Mutating a nanobody against Methanococcus maripaludis CheD

The surface this nanobody covers on CheD, a probable chemoreceptor glutamine deamidase from Methanococcus maripaludis, has two parts. One is a hydrophobic patch of methionine, leucine, isoleucine and valine, and the other is a polar loop carrying lysine and arginine.

Target sequence: MVLKVKMGDIGVAKSPESIETLLGSCVAIILYDRGKKIGGVAHVMLPKSRNSSEKNPGKYANTAIPELINRMAKLGARKDKLTTKLAGGAAMFKCNSNTIDVGKKNIEASREEVKKMGLRIASEDLGGDTGRTITLSLKDGSVLVRTGSELKTI

Starting nanobody: QLQLVESGGGLVQAGGSLRLSCTASGSADIIGWFRQGPGKEREFVASIATASGYTYYADSVKGRFTISRDNAKNTLYLQMNSLKSEDTAVYYCAAGEFTRGQFEFRHWGKGTRVTVSS

Numbering runs sequentially along each chain and follows no antibody scheme. All structures here are computed, and each effect on binding is a prediction model's judgment of the interface, with nothing measured.

At the start, binder Phe44, Tyr56 and Phe105 gather around target Ile100, while binder Phe98 and Phe103 meet target Val102. Binder Ser52 and Tyr54 lie along the polar loop. Each round mutates the best design so far, called the incumbent.

1. Binder Ser52 to Gln weakens predicted binding. Serine hydrogen bonds to the backbone of target Lys48 and rests against Ser49 and Tyr60. With glutamine the model cannot place the binder reliably, perhaps because the longer side chain lacks room. The starting design remains the incumbent.

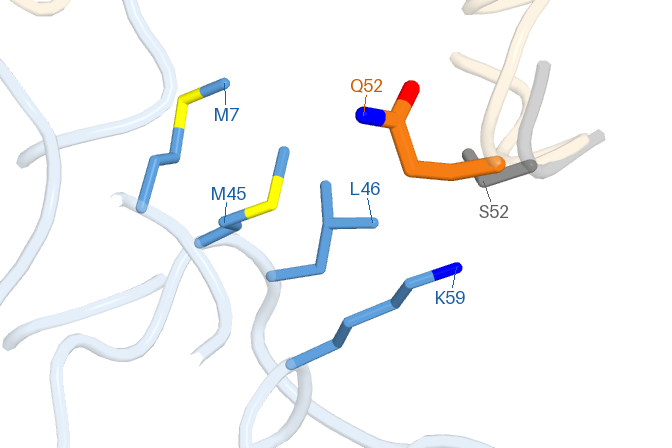
Binder Ser52 to Gln near target Met45, Leu46 and Lys59, with the old binder laid onto the new pose, the old side chain gray, the new one orange and target residues blue. Each close-up shows one of several predicted models, with close polar atoms joined by dashes; the text counts only contacts that most of the models share.

2. Binder Phe98 to Tyr has a positive predicted effect and is kept. Both rings lie against target Met45, Leu46 and Val102. Tyrosine preserves that hydrophobic contact and adds a hydroxyl, but no new partner appears, so the contacts do not explain the gain.

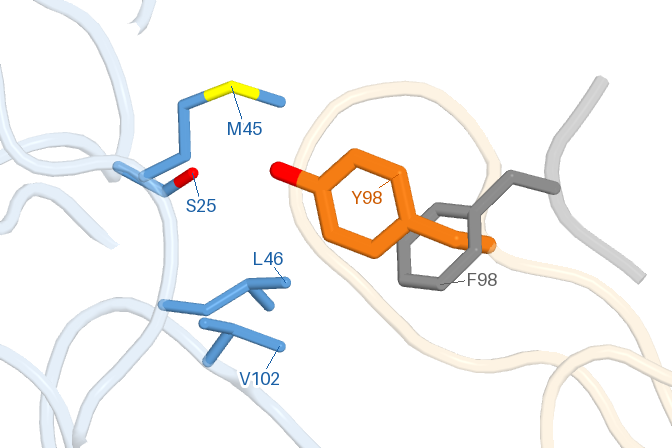
Binder Phe98 to Tyr with target Ser25, Met45, Leu46 and Val102, the old binder overlaid on the new pose.

3. Binder Phe103 to Gly makes the design far less likely to bind, by the model, and is dropped. Phenylalanine covers target Leu46 and Val102 while its backbone hydrogen bonds to that of Ile100. The glycine variant has no dependable pose. Removing the ring probably uncovers the patch and loosens the binder's loop.

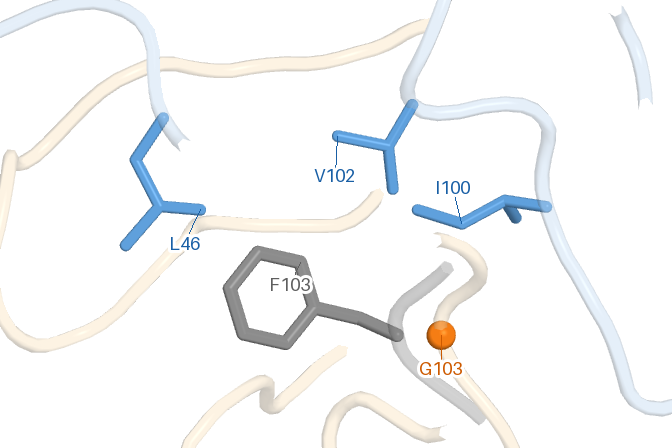
Binder Phe103 to Gly beside target Leu46, Ile100 and Val102.

4. With binder Ser52 to Asp, predicted binding is far weaker. In the incumbent, serine fits against target Ser49 and Tyr60 and pairs backbone to backbone with Arg50. Aspartate leaves the docking uncertain despite the basic residues nearby, possibly because a carboxylate is costly to bury in a tight spot. Serine stays.

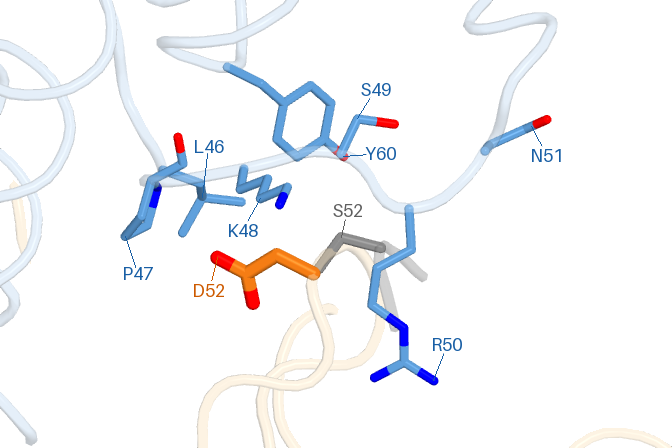
Binder Ser52 to Asp with the target loop from Leu46 to Asn51 and Tyr60.

5. Binder Phe103 to Tyr strengthens predicted binding and gives a new incumbent. The ring still contacts target Leu46 and Val102, and the backbone bond to Ile100 survives. An aromatic side chain suits this greasy surface, though nothing in the contacts shows why tyrosine comes out ahead.

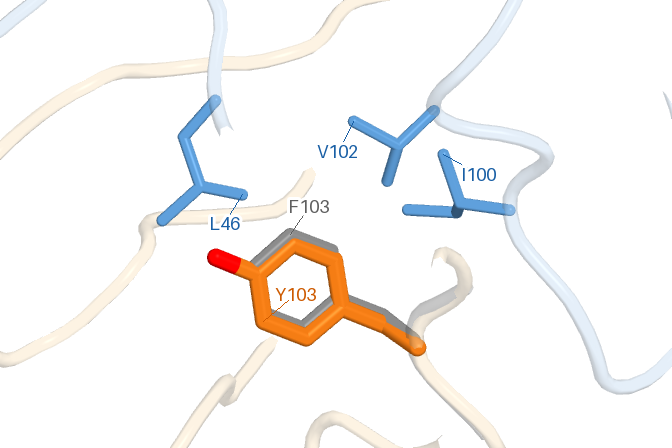
Binder Phe103 to Tyr beside target Leu46, Ile100 and Val102.

6. The predicted effect of binder Gly53 to Arg is positive, so arginine is carried forward. Glycine only grazes target Arg50, and arginine just brushes Arg50 and Asn51. Such light contact explains little, although replacing a flexible glycine may steady the binder's loop.

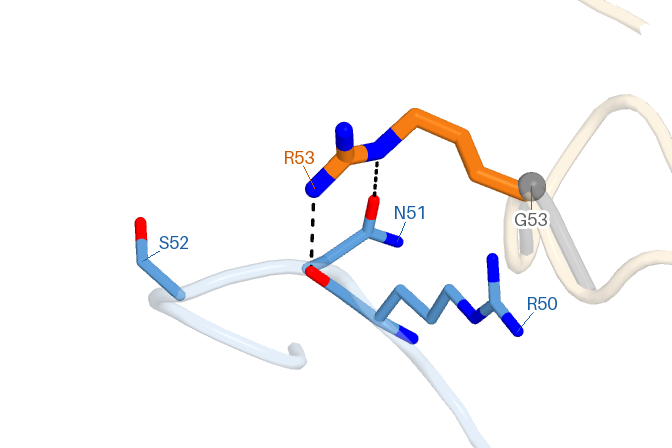
Binder Gly53 to Arg near target Arg50, Asn51 and Ser52.

7. Binder Phe105 to Thr has a large negative predicted effect and is discarded. Phenylalanine leans on target Asn98 and Ile100 and shares a backbone hydrogen bond with Asn98. With threonine, the model finds no trustworthy arrangement. A short, polar side chain probably cannot cover Ile100 as the ring does.

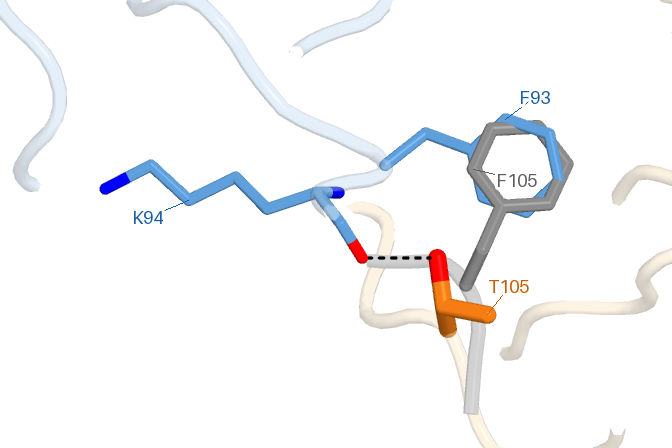
Binder Phe105 to Thr with target Phe93 and Lys94, the old binder overlaid on the new pose.

8. Binder Gln102 to Tyr leaves predicted binding essentially unchanged. Glutamine touches target Thr99, and tyrosine reaches Phe93 as well. Elsewhere, binder Arg53 gains contact with target Asn51, and binder Tyr56 with target Val102. The extra contact brings no clear advantage, so the incumbent keeps glutamine.

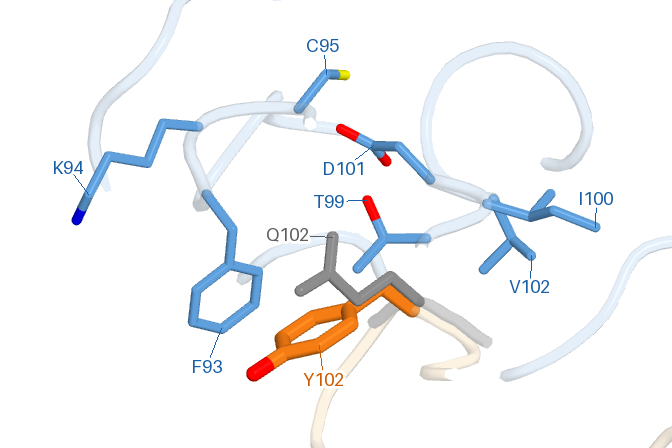
Binder Gln102 to Tyr among target residues including Phe93, Thr99 and Val102.

9. Reverting binder Tyr103 to Phe is about neutral for predicted binding. Contacts with target Leu46, Val102 and the Ile100 backbone persist, and binder Tyr98 picks up contact with target Val102. Tyrosine stays, but this result tempers round 5: the ring seems to matter much more than its hydroxyl.

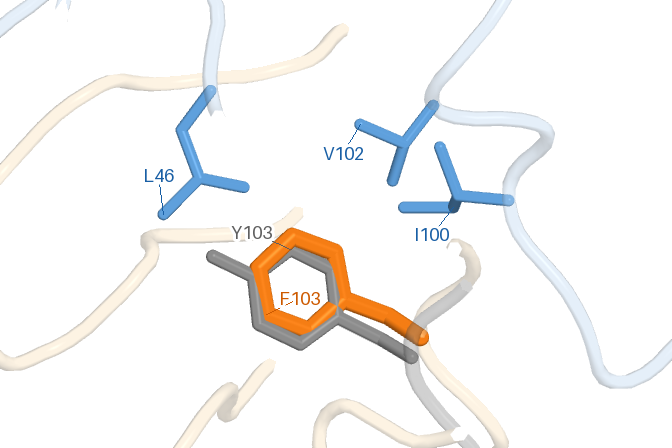
Binder Tyr103 to Phe beside target Leu46, Ile100 and Val102.

10. Binder Ala51 to Glu makes predicted binding slightly stronger and joins the incumbent. The backbone hydrogen bond to target Asn51 remains, and the new carboxylate forms a salt bridge with target Lys59. It also sits near target Glu54, whose like charge may cancel part of the benefit.

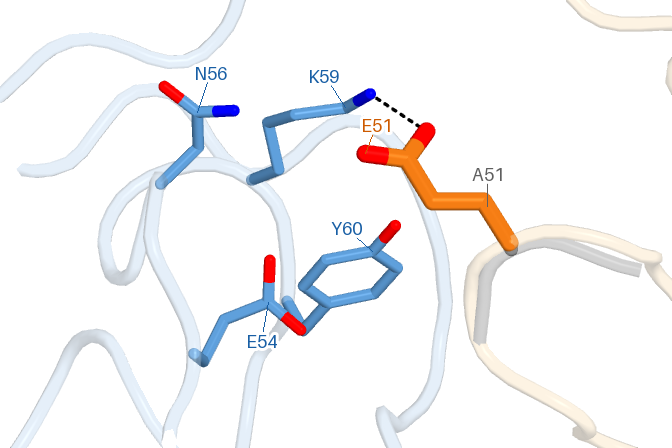
Binder Ala51 to Glu with target Glu54, Asn56, Lys59 and Tyr60.

11. After binder Ser52 to Val, the design is far less likely to bind, by the model. Serine's fit against target Ser49 and Tyr60 and its backbone bond to Arg50 give way to an uncertain pose. Valine is only modestly larger, but its branching may crowd the paired backbones. The incumbent stands.

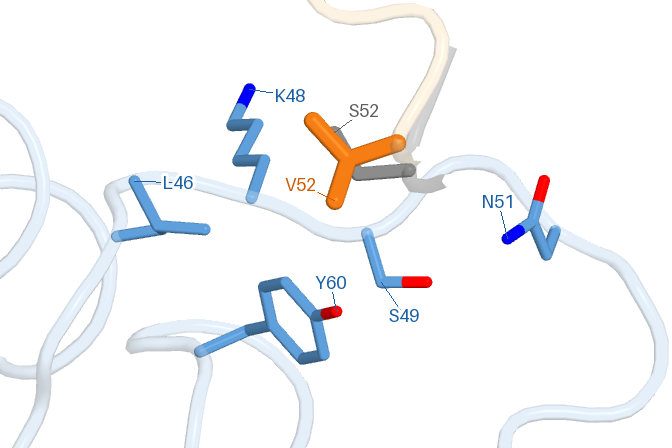
Binder Ser52 to Val near target Lys48, Ser49, Asn51 and Tyr60.

12. Binder Ser52 to Tyr sharply weakens predicted binding and is rejected. A ring could in principle stack on target Tyr60, yet no reliable pose replaces serine's contacts with Ser49, Arg50 and Tyr60. Lack of space is again a plausible cause.

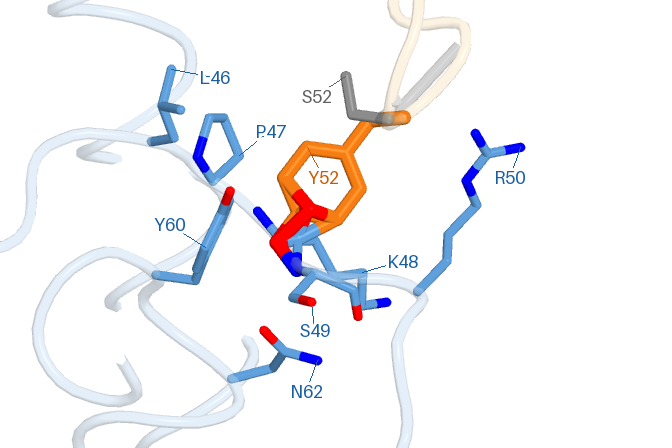
Binder Ser52 to Tyr with the target loop from Leu46 to Arg50, plus Tyr60 and Asn62.

13. Reverting binder Arg53 to Gly has a negative predicted effect. In the incumbent, arginine now lies against target Arg50 and hydrogen bonds to its backbone and to Asn51. Glycine hardly reaches Arg50, and binder Gln102 and Tyr103 lose their packing against target Thr99 and Ile100, respectively. Arginine stays, in agreement with round 6, and may help seat the wider interface.

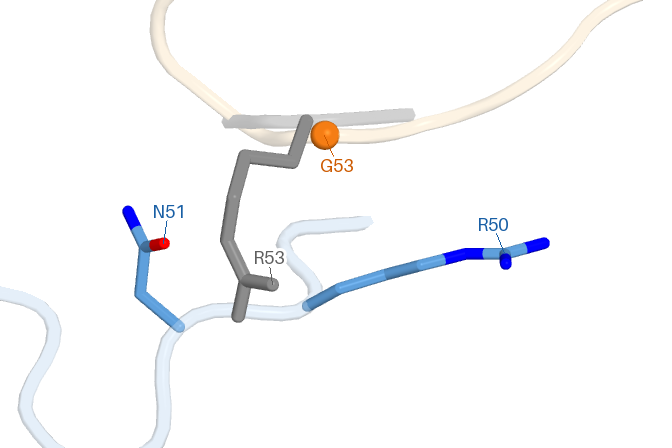
Binder Arg53 to Gly beside target Arg50 and Asn51.

14. Binder Thr55 to Leu makes the design more likely to bind, by the model, and is adopted. Threonine's hydrogen bond to target Arg50 is traded for packing against that residue, and the backbone of binder Arg53 gains a hydrogen bond to it. Arginine has a hydrocarbon stem beneath its charged tip, which may be why leucine suits it.

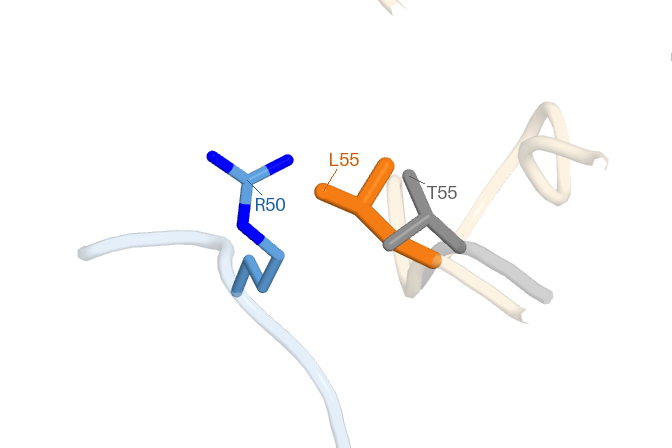
Binder Thr55 to Leu beside target Arg50.

15. Binder Ser52 to Gln, repeated on the present incumbent, gives far weaker predicted binding. Glutamine keeps contact with target Ser49 and Tyr60 and hydrogen bonds to Arg50 and Tyr60. Elsewhere, binder Glu41 gains contact with target Asn96, while binder Phe34 loses target Asn98. Binder Glu51 meets target Leu46, moves away from Glu54 and loses its bond to Asn51. The larger residue seems to fit only by shifting the interface, and serine is retained.

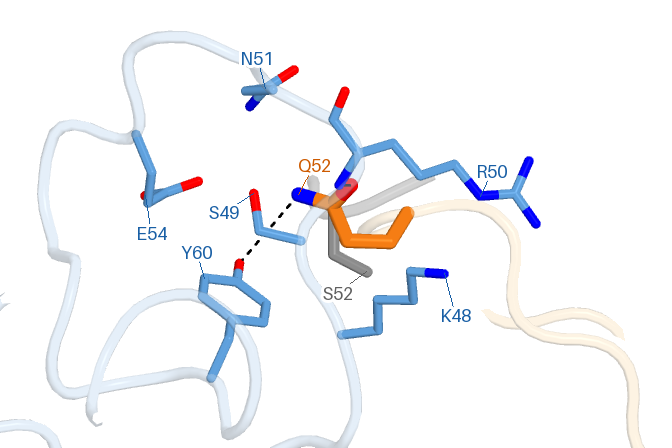
Binder Ser52 to Gln among target residues including Ser49, Arg50, Asn51 and Tyr60.

The best design overall is the incumbent from round 14, with far stronger predicted binding than the start, although its modelled interface is only moderately confident. It carries Ala51 to Glu, Gly53 to Arg, Thr55 to Leu, Phe98 to Tyr and Phe103 to Tyr.

Final nanobody: QLQLVESGGGLVQAGGSLRLSCTASGSADIIGWFRQGPGKEREFVASIATESRYLYYADSVKGRFTISRDNAKNTLYLQMNSLKSEDTAVYYCAAGEYTRGQYEFRHWGKGTRVTVSS

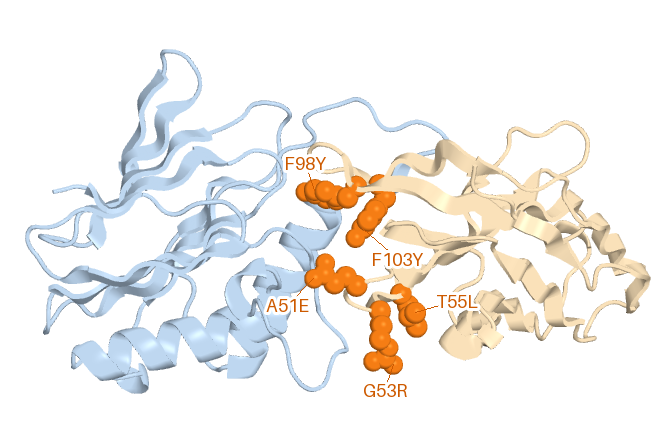
The whole final complex, with the target pale blue, the binder pale orange and side chains that differ from the start as orange spheres.

Over the target's hydrophobic patch of Met45, Leu46, Ile100 and Val102, the predictions favor aromatic binder residues: tyrosine at 98, tyrosine or phenylalanine at 103, and phenylalanine at 105. Backbone hydrogen bonds from binder 101, 103 and 105 to target Val102, Ile100 and Asn98 accompany this packing.

Along the polar loop, they favor a small serine at binder 52, with arginine at 53 and leucine at 55 against target Arg50. Glutamate at binder 51, facing target Lys59, adds a little. They argue against stripping the rings from 103 or 105 and against enlarging 52, where polar, charged, branched and aromatic replacements all weaken predicted binding, even when new hydrogen bonds form.